Target, a zeta toxin domain-containing protein from Leotiomycetes incertae sedis: MAKNNITLPEALRTALQSSASDPRRVVLMTCGIAGAGKSTLSKTVVAQFPSFIRLSIDVYVYDKYAAYAKDYAPSNYESYQDEAEDALQIRLREILHSRENDVVLDFAFAFREMRDEYRRIIDEEGARAVLVYLPCDRATLWGRIQARENARLDADSAFKMTSERLDMYLGGFEAPMDEEQIVIRQPEVS

Starting minibinder, 65 residues: VRLSDLLVPDAELDEFVETFRGFRAESSPRESIQQLRAFLAERFPDDPEKAKHVFYRVFRAFFPQ

Structure prediction before any mutation:
């Protein structure tokens, strides 16, 4: 059976745990392009840390509107993602206000502006943010994208990421450079 | 920086989205991103933070968040 879990680095395991010196709830922000491993990481966190709830824009859109360009017109995609983000921000605040659970935000967080916005929300709710960055070379990203398109349709494969779209995404992505972060480097692909 | 200082009217944002569609139709993926950045830098020459914000808003219309 192919494993969908990954080994969490010790630094991340430590960062995900509250302590007597810092009892705040934790919000894990994943950062990476489609195919970088965000969903696998997020599912691993939920499996190993029972207090964590996973929120995912892709899951929201898929559950409500199904597959891009098959079940809805591409022109609706922006509004559906906006709706998802609005709904999930409300959900995030509700979860954190209860003081009972931690959250993993399985979002791309491709832009510094979005990362800063969520850090502000998290801080306002009295929680602490942890950013995990999943760098991944183009060849590995493309291979994973193609493998997912050959698998069963799900939230992770519902958006068609063509080679051209991947190159545009890579060109626009603002990797975290001067931000506190935990980096998970993946083995080289030859 | 206050977010209200970065906002543009919805009609102007729609114009920028359509401008990017034009770049994508006529240019390579790398060139279309460069063209969008350059176009917004020229549109907001004295406000680079607004240019970055508008780039983000246009980009999110086309790609998973």
């Amino acid at each position: 059976m192919a494993k969908n879990n990954i080994t969490l680095p010790e630094a991340l395991r430590t960062a995900l745990q509250s302590s007597a010196s810092d009892p705040r709830r934790v919000v894990l922000m994943t950062c990476g392009i489609a195919g970088a491993g965000k969903s696998t990481l997020s599912k691993t966190v939920v499996a190993q840390f029972p207090s964590f709830i996973r929120l995912s824009i892709d899951v929201y859109v898929y559950d409500k509107y199904a597959a891009y360009a098959k079940d809805y017109a591409p022109s609706n995609y922006e509004s559906y993602q906006d709706e998802a983000e609005d709904a999930l921000q409300i959900r995030l605040r509700e979860i954190l206000h209860s003081r009972e659970n931690d959250v993993v935000l399985d979002f791309a967080f491709a832009f510094r502006e979005m990362r800063d916005e969520y850090r502000r929300i998290i801080d306002e709710e009295g929680a602490r943010a942890v950013l995990v960055y999943l760098p991944c070379d183009r060849a590995t990203l493309w291979g994973r994208i193609q493998a997912r398109e050959n698998a069963r349709l799900d939230a992770d494969s519902a958006f068609k990421m063509t080679s051209e779209r991947l190159d545009m995404y890579l060109g626009g992505f603002e990797a975290p450079m001067d931000e506190e972060q935990i980096v998970i480097r993946q083995p080289e692909v030859s | 920086v206050r977010l209200s200082d970065l906002l543009v009217p919805d009609a102007e944002l729609d114009e920028f989205v359509e401008t990017f569609r034009g770049f994508r139709a006529e240019s390579s993926p790398r060139e279309s991103i460069q063209q969008l950045r350059a176009f917004l830098a020229e549109r907001f020459p004295d406000d680079p933070e607004k240019a970055k914000h508008v780039f983000y808003r246009v980009f999110r219309a086309f790609f998973p968040q």

The site on the target had a nonpolar patch (F111, M114, F159, M161, M168, Y169) and an acidic helix face (E78, D82, E85, D86). The binder met it mainly with its third helix and C-terminal tail. All structures and binding changes here were predicted by a computational model, not observed.

Step 1 changed P to A at position 64, in the binder's tail. The proline had rested against target F159, M161 and Y169, with a backbone hydrogen bond to Y169. Against the target, the change made for a worse predicted binder. No reliable pose emerged, so I could only infer that alanine was too small to replace the ring. The starting design remained the parent sequence, the best so far and the basis for the next change.

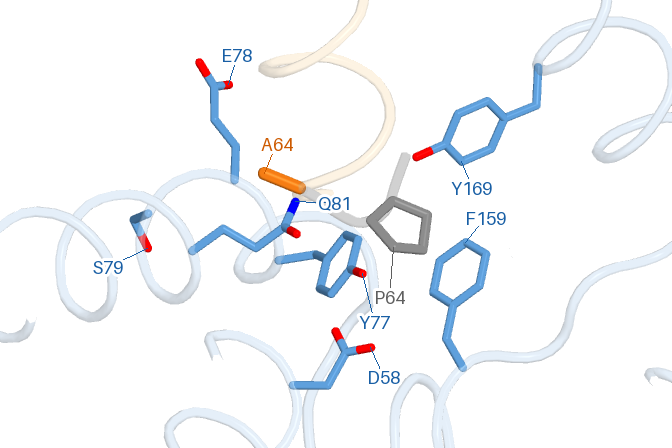
P to A at position 64, laid onto the parent's pose, with the old side chain gray, the new one orange, and target residues including F159 and Y169 blue. Only one of the repeated predictions is pictured each time, with dashes for its possible hydrogen bonds; the discussion ignores those that don't recur across predictions.

Step 2 changed R to K at position 60, in helix 3, where arginine formed salt bridges with target D82 and E85. Lysine here: essentially no change in predicted binding. It kept both bridges and the backbone hydrogen bond to target Q81, suggesting that either positive side chain served. The parent sequence kept arginine.

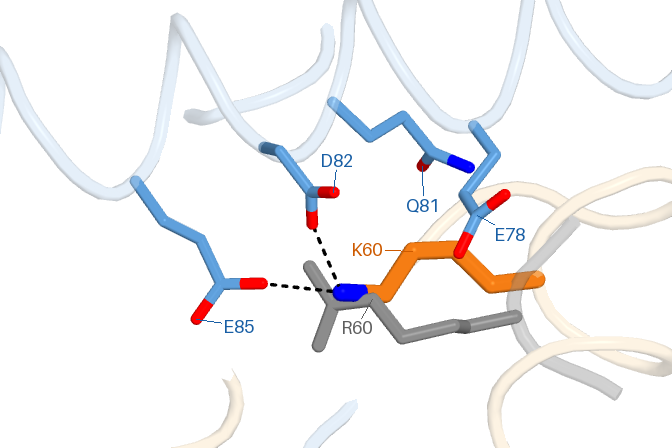
R to K at position 60, with target E78, Q81, D82 and E85.

Step 3 changed F to M at position 63, a tail residue lying against target R165, M168 and Y169. As I read the prediction, this was a non-event for binding, and it was not kept. Methionine reached the same three residues, so an aromatic ring appeared unnecessary.

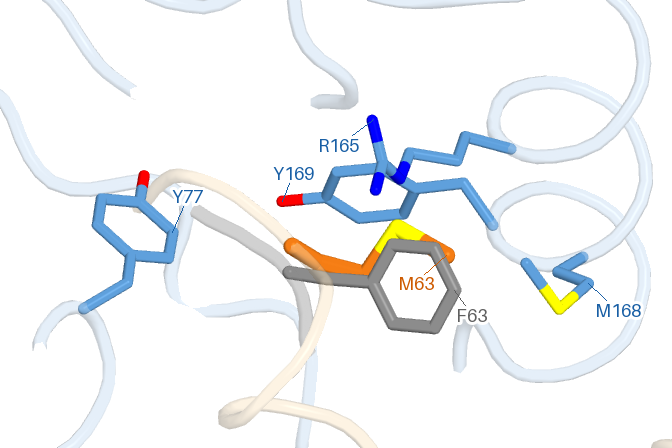
F to M at position 63, with target Y77, R165, M168 and Y169.

Step 4 changed K to F at position 52, in helix 3, where lysine only grazed target E174. Against the target, this made for a better binder in the model and became the parent sequence. The ring settled against target F111, E113 and M114, the pose shifted, and binder R37 gained a salt bridge to target E113. Covering more of the nonpolar patch probably explained the gain.

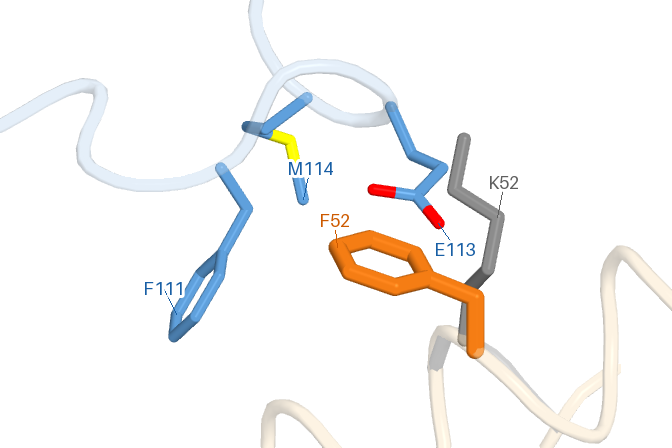
K to F at position 52, the old binder laid onto the new pose, with target F111, E113 and M114.

Step 5 changed R to K at position 30, in helix 2, which scarcely reached target G171. The swap: about the same computed binding, so arginine stayed. Lysine sat against G171, but binder I33 lost contact with target M168 and G171, perhaps an even trade.

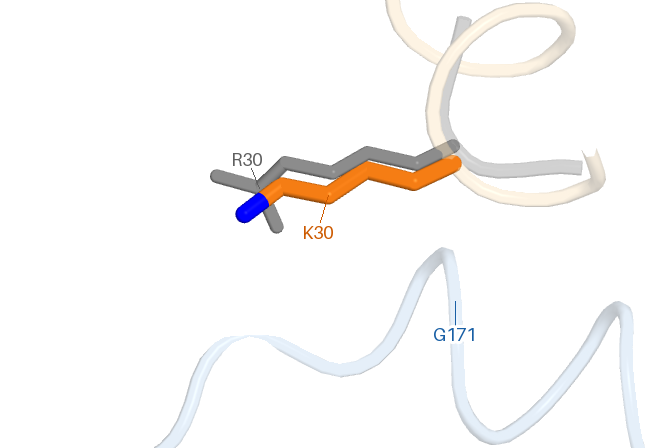
R to K at position 30, with target G171.

Step 6 changed F to G at position 52, where the ring lay on target F111, E113 and M114. To my eye this was a large loss for predicted binding, and F52 stayed. The variant could not be placed with confidence. Glycine offered no side chain to cover the patch and may also have loosened the helix.

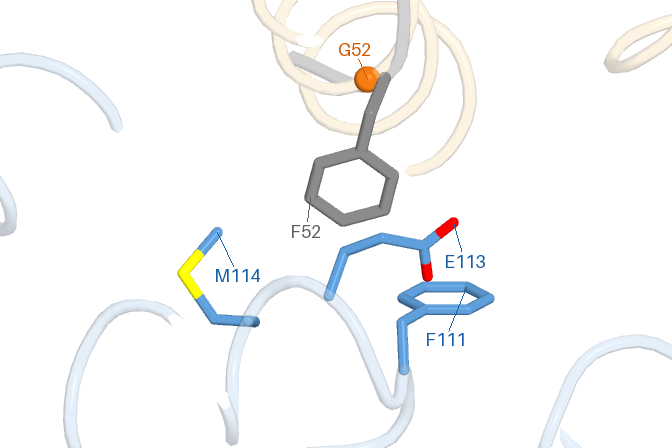
F to G at position 52, laid onto the parent's pose, with target F111, E113 and M114.

Step 7 changed L to R at position 7, a loop residue with no consistent target contact. The change made for a better predicted binder and was carried forward. Arginine formed salt bridges with target D82 and D86, so a long, positive side chain seemed to suit the acidic face. Binder R60 also gained contacts, though the same ones had appeared in step 5 without benefit.

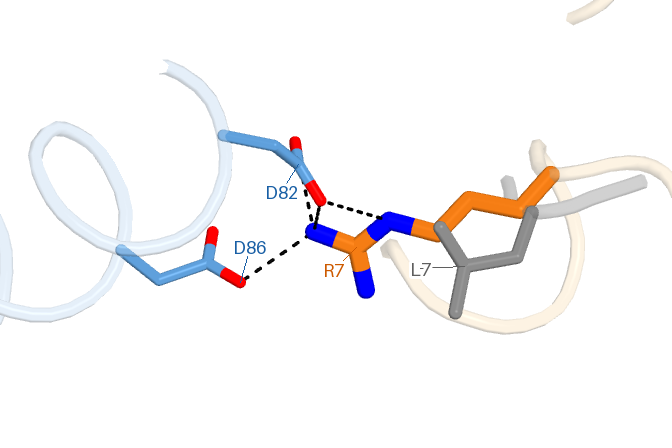
L to R at position 7, with target D82 and D86.

Step 8 changed F to V at position 63. The phenylalanine touched target R165, M168 and Y169, and its backbone hydrogen-bonded to Q81. Valine here: a better modelled binder, and the new parent sequence. It retained only the Y169 contact, while binder R57 came against target D82. A smaller residue may have let the tail settle more easily, but the contacts did not explain the gain.

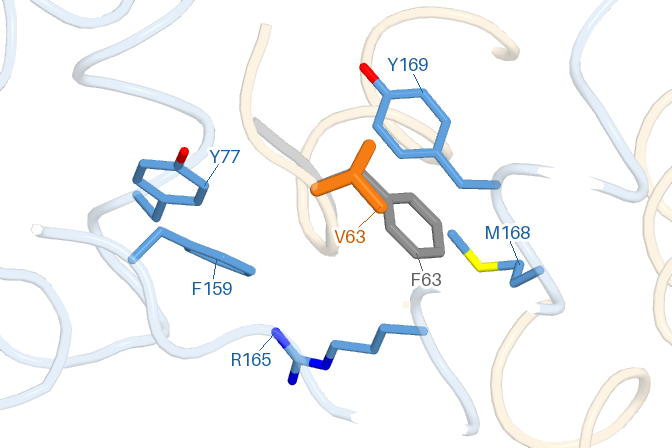
F to V at position 63, with target Y77, F159, R165, M168 and Y169.

Step 9 repeated R to K at position 30 on the updated parent sequence, where arginine still just brushed target G171. The way I saw it, this was a non-event for predicted binding, and it was not adopted. Lysine made the same faint contact, as befitted a position at the edge of the interface.

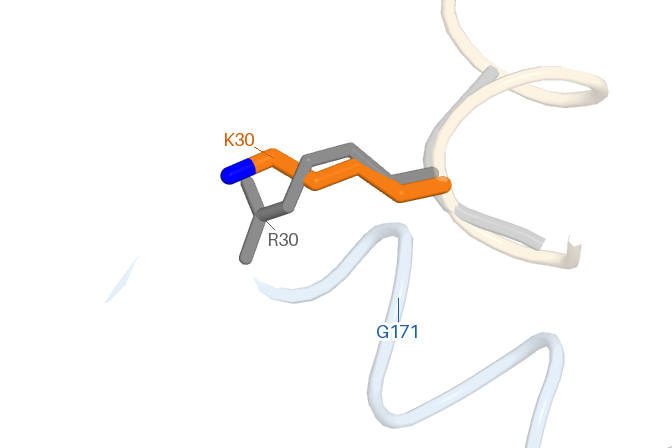
R to K at position 30, beside target G171.

Step 10 changed R to K at position 7, which was paired with target D82 and D86. Against the target, the model gave a roughly unchanged binder, and R7 stayed. Lysine held both salt bridges, suggesting that charge mattered more than arginine's particular shape.

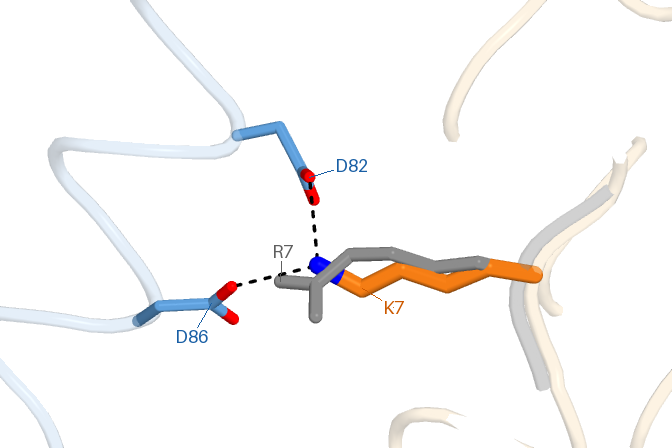
R to K at position 7, with target D82 and D86.

Step 11 changed F to W at position 59, in helix 3, nestled against target F111, M168 and Y169. Tryptophan here: a worse predicted binder, not kept. It touched the same residues, but binder F62 lost its backbone hydrogen bond to target R165. The larger ring may have nudged its neighbours in a space that phenylalanine already filled.

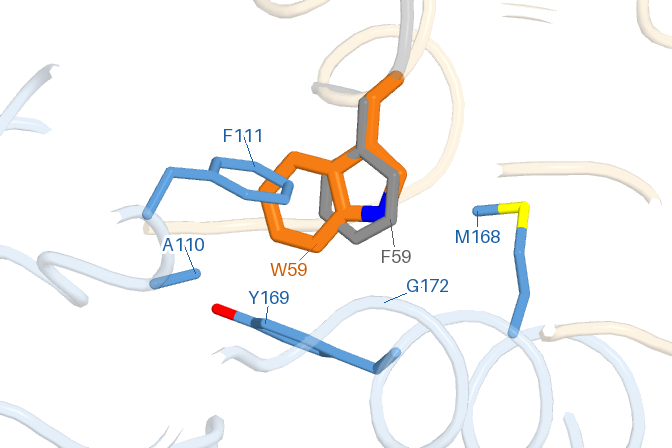
F to W at position 59, with target residues including F111, M168 and Y169.

Step 12 changed L to Y at position 13, in helix 1, which leaned on target E78. I read the result as a loss for computed binding, and leucine stayed. Tyrosine touched E78 without adding a hydrogen bond, and binder R57 lost its packing against target D82. The extra bulk possibly disturbed the fit along the acidic face.

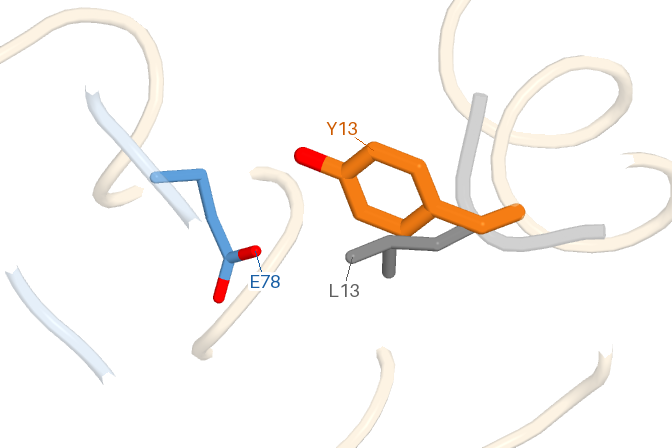
L to Y at position 13, with target E78.

Step 13 changed A to K at position 61, in helix 3, also against target E78. This made for a worse binder in the model and was dropped. Lysine gained a salt bridge to E78, but binder R7 lost its bridge to target D82, and binder L13 lost contact with E78. The new pair apparently came at the expense of existing contacts.

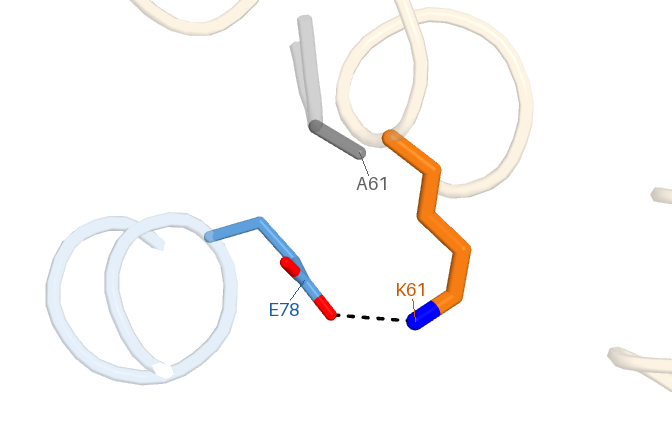
A to K at position 61, with target E78.

Step 14 changed A to R at position 61, replacing the same methyl group beside target E78. Arginine here: a worse predicted binder, so alanine stayed. It made the same bridge as lysine, with the same losses at binder R7 and L13. Together, these steps suggested that long side chains crowded this spot despite their complementary charge.

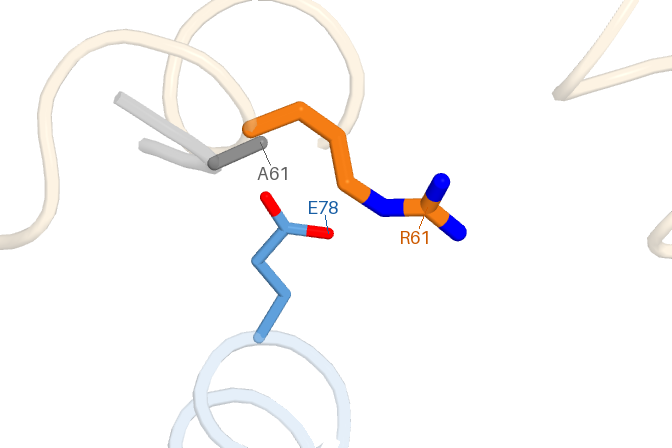
A to R at position 61, with target E78.

Step 15 changed R to L at position 7, where arginine bridged to target D82 and D86. As I saw it, this was a loss for modelled binding, and R7 was retained. Leucine again found no lasting partner, mirroring step 7 and supporting the salt bridges as the source of that gain.

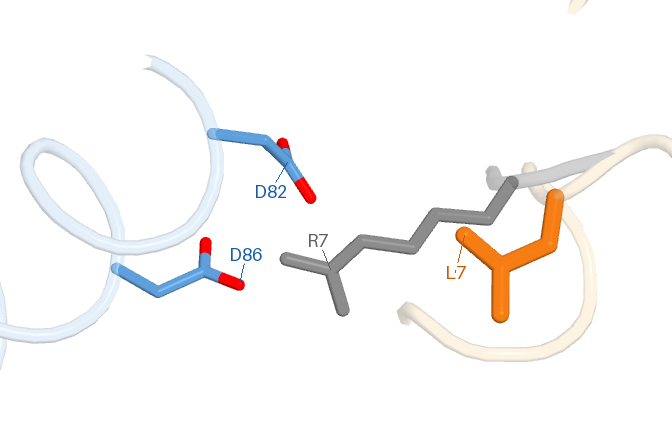
R to L at position 7, with target D82 and D86.

Step 16 changed P to L at position 64, where proline touched target F159 and M161 and made a backbone hydrogen bond to Y169. Against the target, the binder was predicted to be about unchanged, and proline stayed. Leucine lay against target Y77 and F159, while binder L3 picked up target E85 and Q89. Nonpolar bulk may have done what alanine could not, although step 1 had a different parent sequence.

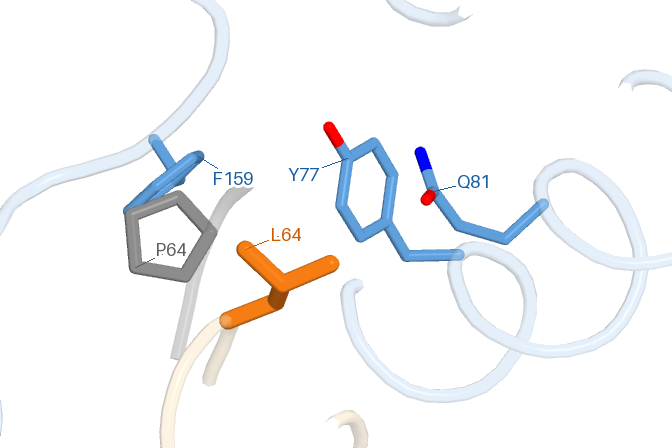
P to L at position 64, the old binder laid onto the new pose, with target Y77, Q81 and F159.

The best design carried K to F at position 52, L to R at position 7 and F to V at position 63. It was predicted to bind far better than the start, with a confidently modelled interface.

Its sequence: VRLSDLRVPDAELDEFVETFRGFRAESSPRESIQQLRAFLAERFPDDPEKAFHVFYRVFRAFVPQ

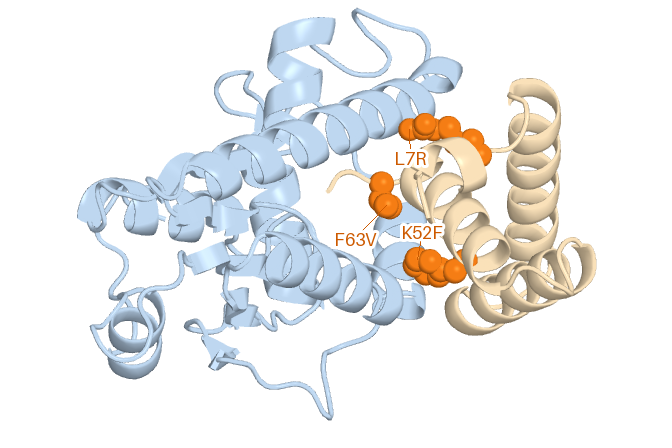
The final complex, with the target pale blue, the binder pale orange, and side chains that differ from the start as orange spheres.

Overall, the predictions favored a binder that covered the target's nonpolar patch and brought positive charge to its acidic face. On the patch, that meant phenylalanine at binder position 52, against target F111 and M114, and at 59, against target F111, M168 and Y169. The tail did best with a compact valine at 63 and with proline or leucine at 64, beside target F159. On the acidic face, arginine or lysine served at binder position 7, opposite target D82 and D86, and at 60, opposite D82 and E85. Binder Y56, R57 and Q65 also made modelled contacts but were never varied. The predictions disfavored glycine or lysine at 52, alanine at 64, leucine at 7, and added bulk in the form of tryptophan at 59, tyrosine at 13, or a long positive side chain at 61, even though the last of these added a salt bridge.